Researcher: The target is a MarR family DNA-binding transcriptional regulator from Pseudomonadota: MTDTTAVIEKLERELAFFARRLEAVHRKRGYPLERAHYLLLLQLREGPASVTDLAHHLDLDDSTVTRQIAAMQRRRLIRRVKNPADGRSTLIERTRLGAESAETMRLARLGRIETLFGAWKQTDREKFAQMLAQVNLALSDSLKEMTEELPSPSPRPRAPRSKPARQRKAKPQKE

The starting design is an 80-residue minibinder: DLREWKRFLDASLKDLAQGAEKSGNLIEFLLKFLKAQRRLVKAIEDDEDDEEFKKEKEKLLDKLEKAIEEAEEEARRRRR

How does it sit?

Modeller: Its first two helices lie against the target. In helix 1, W5 and F8 meet the target's P32 and T104, while D15 forms salt bridges with the target's R29 and R112. Helix 2 follows the target helix from R96 to T115. All structures and outcomes here are computed, and no measurement confirms them.

Researcher: The binder's F8 touches the target's Y31, P32, T104, M105 and A108. What does F8L do?

Modeller: The variant ranks about the same, so F8 stays. Leucine keeps Y31, P32 and A108 but misses T104 and M105, which suggests a smaller hydrophobic side chain covers what matters here.

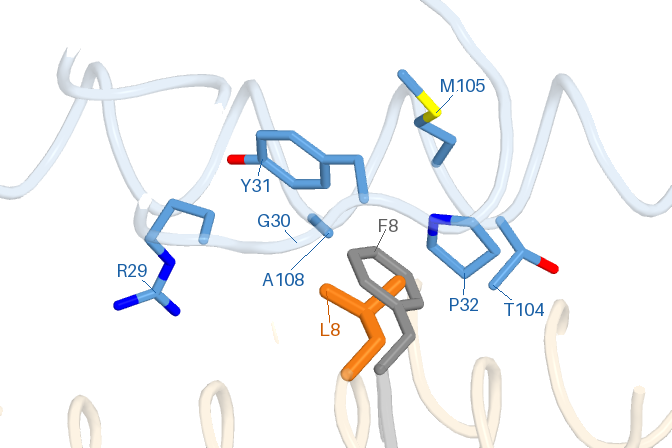
F8L beside the target's Y31, P32 and A108, with the old side chain gray, the new one orange and target residues blue. Each close-up shows one of several predicted models, with close polar atoms joined by dashes; only those that persist from model to model count as bonds in the text.

Researcher: The binder's S12 hydrogen-bonds to the target's R29. How about S12T?

Modeller: It ranks better and becomes the template. Threonine hydrogen-bonds to the target's R112 instead and rests against A108. Its added methyl probably supplies packing while the hydroxyl still finds a partner.

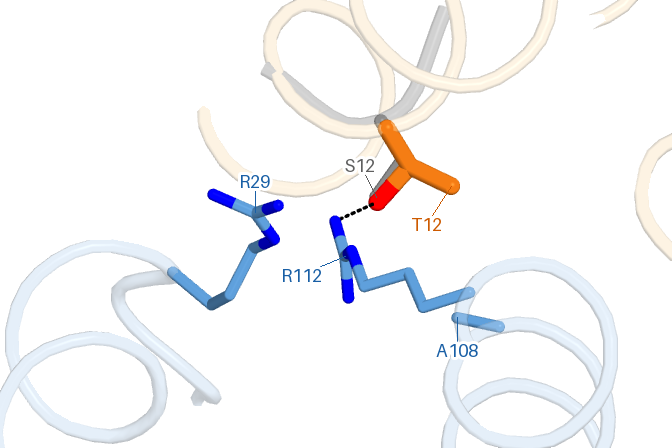
S12T with the target's R29, A108 and R112.

Researcher: And D15E, where the binder's aspartate pairs with the target's R29 and R112?

Modeller: This is expected to be a stronger binder, and the edit carries forward. Glutamate keeps both salt bridges and also lies along R112. The extra methylene may let it reach the arginines more comfortably.

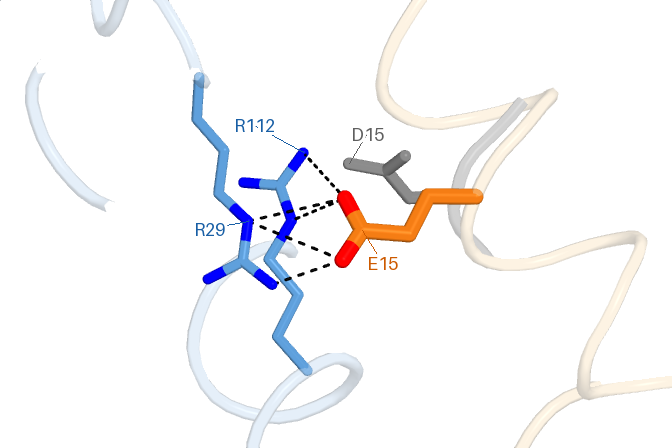
D15E with the target's R29 and R112.

Researcher: The binder's F33 sits against the target's T104 and A108. What about F33H?

Modeller: That ranks worse. Histidine hydrogen-bonds to the backbone of T104 and touches L107 and A108, but the binder's T12 loses its bond to R112. A polar ring probably suits this largely nonpolar patch less well.

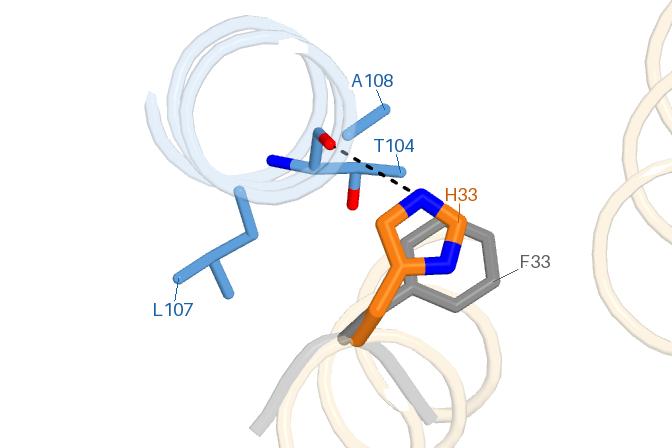
F33H with the target's T104, L107 and A108.

Researcher: What happens with K32R? The binder's lysine leans on the target's L107.

Modeller: A weaker binder is expected. Arginine still touches L107, but its positive charge comes close to the target's R106, so repulsion is a likely cause. The binder's T12 and E15 also lose some contact with R112.

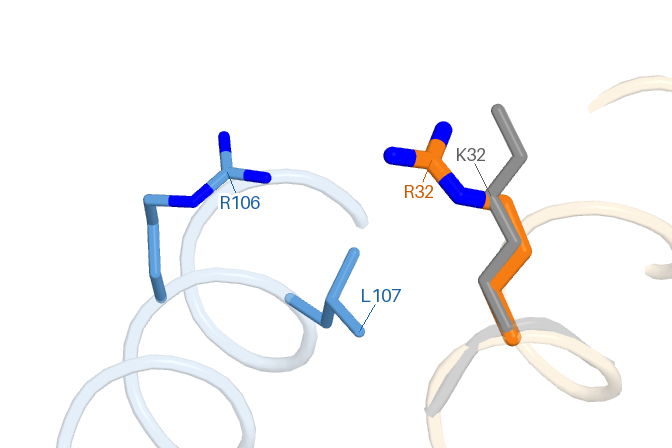
K32R with the target's R106 and L107.

Researcher: The binder's D10 has no lasting contact with the target. Does D10E matter?

Modeller: It ranks worse. Glutamate makes no lasting contact either, and although the binder's Q37 slips off the target's T104, the contacts offer no clear explanation.

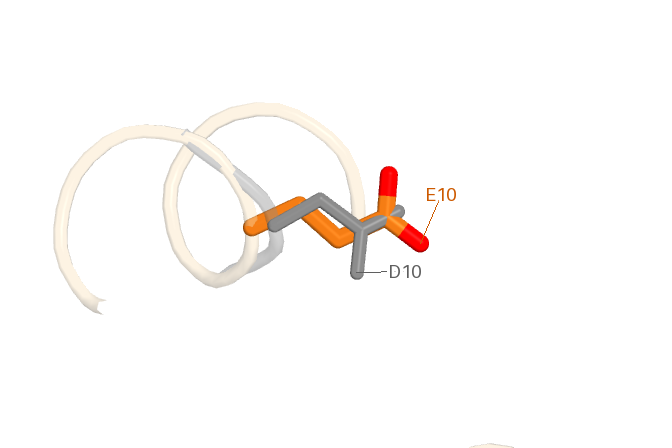
D10E, with no target residue near enough to draw.

Researcher: In the binder's loop, S23 only grazes the target's E114. How does S23G fare?

Modeller: Worse than the template in the ranking. Glycine has no consistent contact, and the binder's N25 comes away from E114. A more flexible loop might hold that end less firmly.

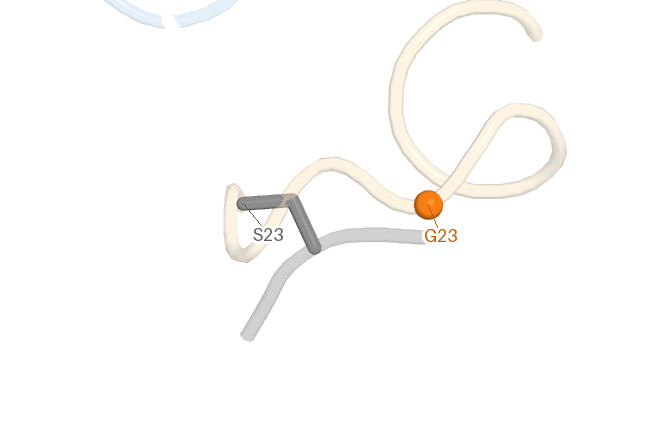
S23G, with the old binder laid onto the new pose and no target residue near enough to draw.

Researcher: Consider E4R+F8W+L26F+A43I. On the target, E4 brushes P32, and F8 meets Y31, P32, M105 and A108. L26 touches G111 and E114, and A43 touches R96 and L97.

Modeller: The combination is expected to be a weaker binder. R4 settles against P32, W8 adds T104, F26 trades G111 for T115, and I43 adds E100. Meanwhile, the binder's W5 loses the target's L33, S101 and T104. Bulkier neighbours may displace it, but no single edit can be blamed.

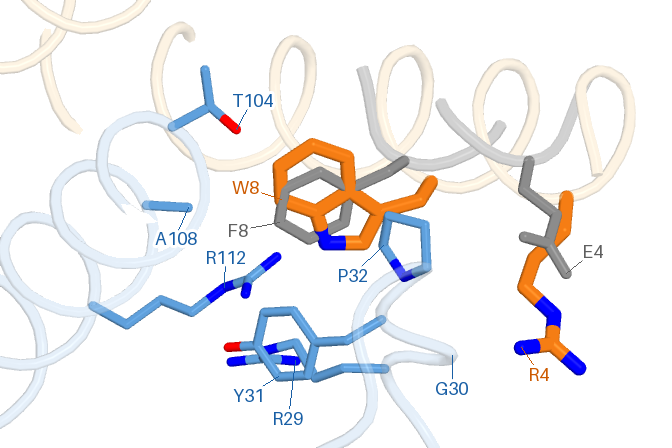
F8W and E4R with target residues including Y31, P32, T104 and A108.

Researcher: The binder's loop residue E45 forms a salt bridge with the target's R76. What about E45Y?

Modeller: The variant ranks worse. Tyrosine lies against the target's R76 and L97, but that packing apparently cannot replace the charge pair.

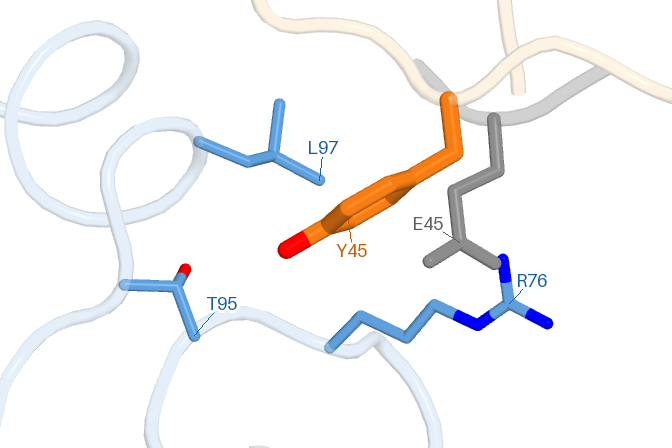
E45Y with the target's R76, T95 and L97.

Researcher: The binder's R39 both rests on the target's E100 and forms a salt bridge with it. What does R39N do?

Modeller: It is expected to make a weaker binder. Asparagine still touches E100, but the salt bridge goes, as does the bond from the binder's T12 to the target's R112. Losing the positive charge probably contributes.

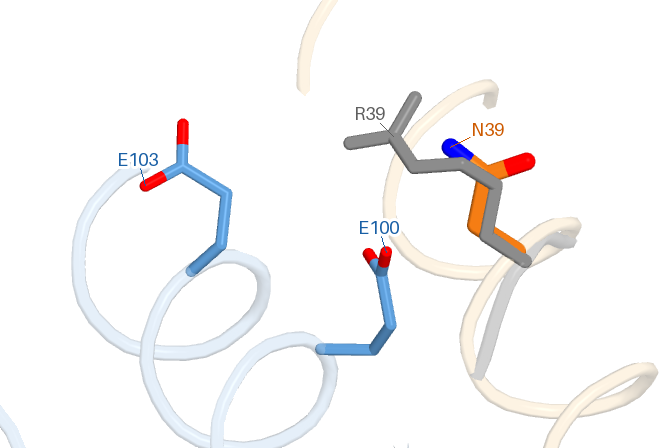
R39N with the target's E100 and E103.

Researcher: And R39H, replacing that same partner of E100?

Modeller: It also ranks worse. Histidine, short and mostly neutral, touches E100 without a salt bridge. Mere contact with this acid seems insufficient.

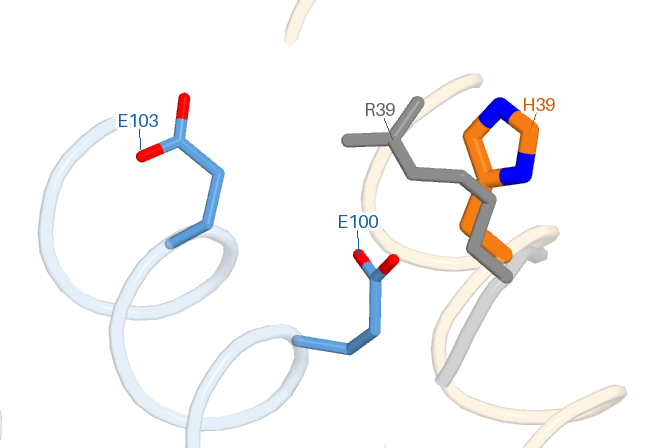
R39H with the target's E100 and E103.

Researcher: What about A43I alone? The binder's alanine touches the target's R96 and L97.

Modeller: This ranks better and becomes the template. Isoleucine keeps both contacts and extends to E100, probably filling space that alanine leaves open. The earlier combination's setback therefore seems to come from its other edits, or from how they interact.

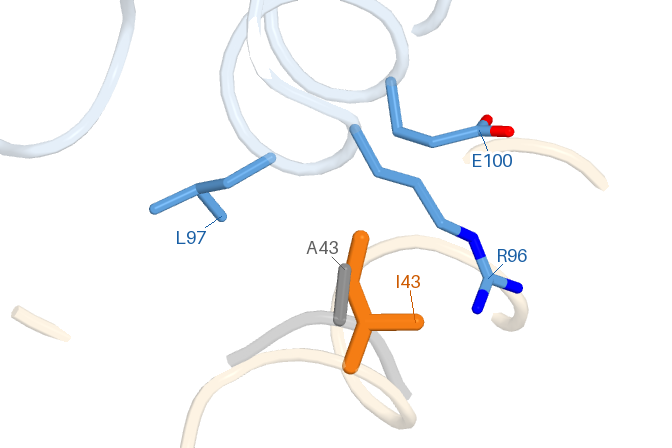
A43I with the target's R96, L97 and E100.

Researcher: Take L16N+N25D+K32R+R39K. On the target, L16 covers G111 and R112, N25 touches E114, K32 touches L107, and R39 pairs with E100.

Modeller: The expectation is a weaker binder. N16 loses its hold on the target, D25 puts a negative charge beside E114, and R32 again approaches R106. K39 keeps the salt bridge. Lost packing and like charges are plausible causes, though only K32R has a separate result against it.

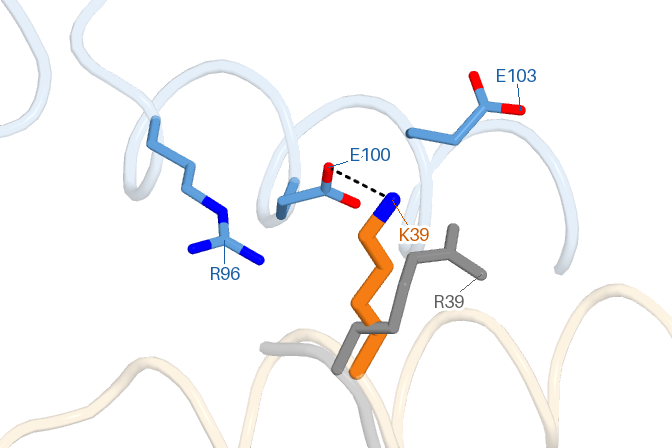
R39K with the target's R96, E100 and E103.

Researcher: How about L16F+S23Y+F29Y+Q37A? On the target, L16 meets G111 and R112, and S23 skims E114. F29 lies over L110, G111 and E114, and Q37 touches T104.

Modeller: Together they are expected to give a stronger binder, and all enter the template. F16 adds A108, Y23 reaches T115 and G118, and Y29 keeps the old ring's partners. A37 hardly reaches T104, which the binder's L40 now touches. Broader aromatic cover around the target's small residues may explain the gain, but the credit belongs to the set.

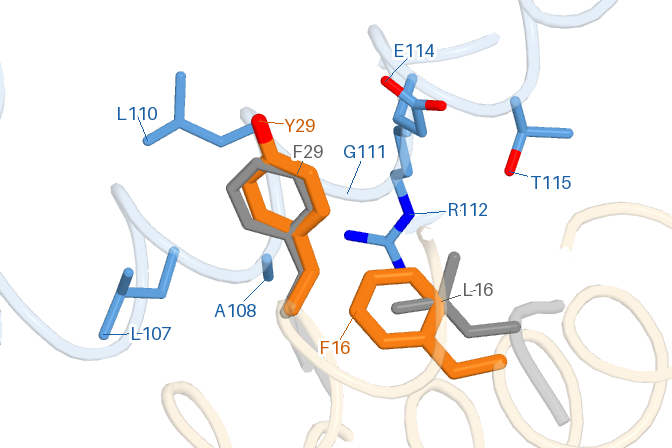
L16F and F29Y with target residues including A108, L110, G111, R112 and E114.

Researcher: The binder's N25 rests against the target's E114. What does N25K do?

Modeller: The ranking is essentially unchanged, so N25 stays. Lysine touches E114 without forming a salt bridge, which may be why the opposite charge brings no gain.

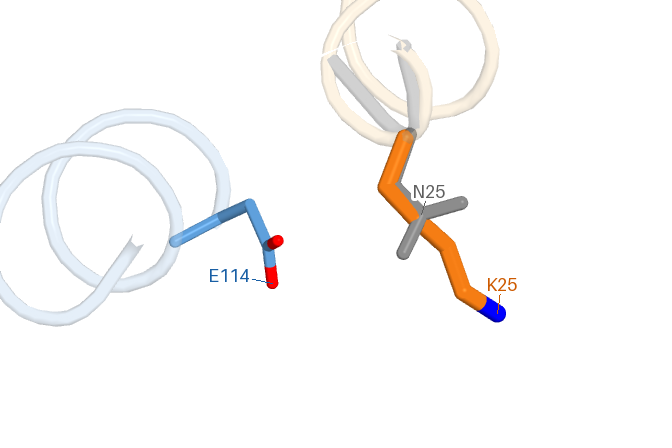
N25K with the target's E114.

Researcher: Which design is best overall?

Modeller: The template carrying S12T+D15E+L16F+S23Y+F29Y+Q37A+A43I. It ranks far better than the start, and its interface is predicted with confidence: DLREWKRFLDATLKEFAQGAEKYGNLIEYLLKFLKAARRLVKIIEDDEDDEEFKKEKEKLLDKLEKAIEEAEEEARRRRR

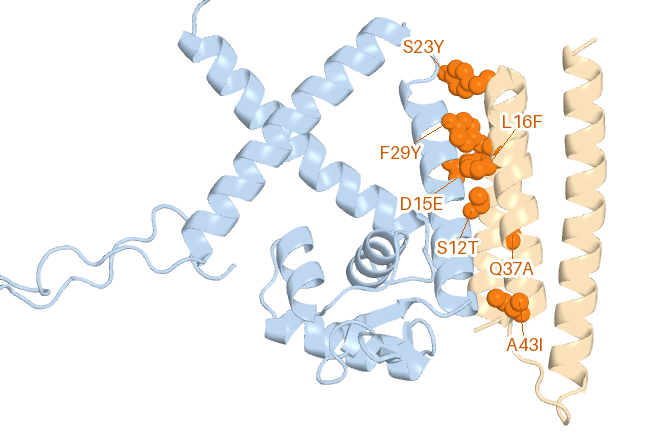
The final complex, with the target pale blue, the binder pale orange and side chains that differ from the start as orange spheres.

Researcher: What does this target want from a binder?

Modeller: The predictions favor nonpolar cover along its R96 to T115 helix and around P32. The binder supplies this with W5, L26, F33, L40, isoleucine at 43, and phenylalanine or leucine at 8. Aromatics at 16, 23 and 29 are favored as part of a set.

Among polar contacts, they favor threonine at 12 and glutamate at 15 facing the target's R112, with the glutamate also reaching R29. Arginine at 39 suits the target's E100, and glutamate at 45 does better than tyrosine near its R76.

They disfavor histidine at 33, glycine at 23, arginine at 32 beside the target's R106, and neutral replacements for R39. Enlarging residues 4, 8 and 26 together also looks unfavorable, as does D10E despite its lack of target contact.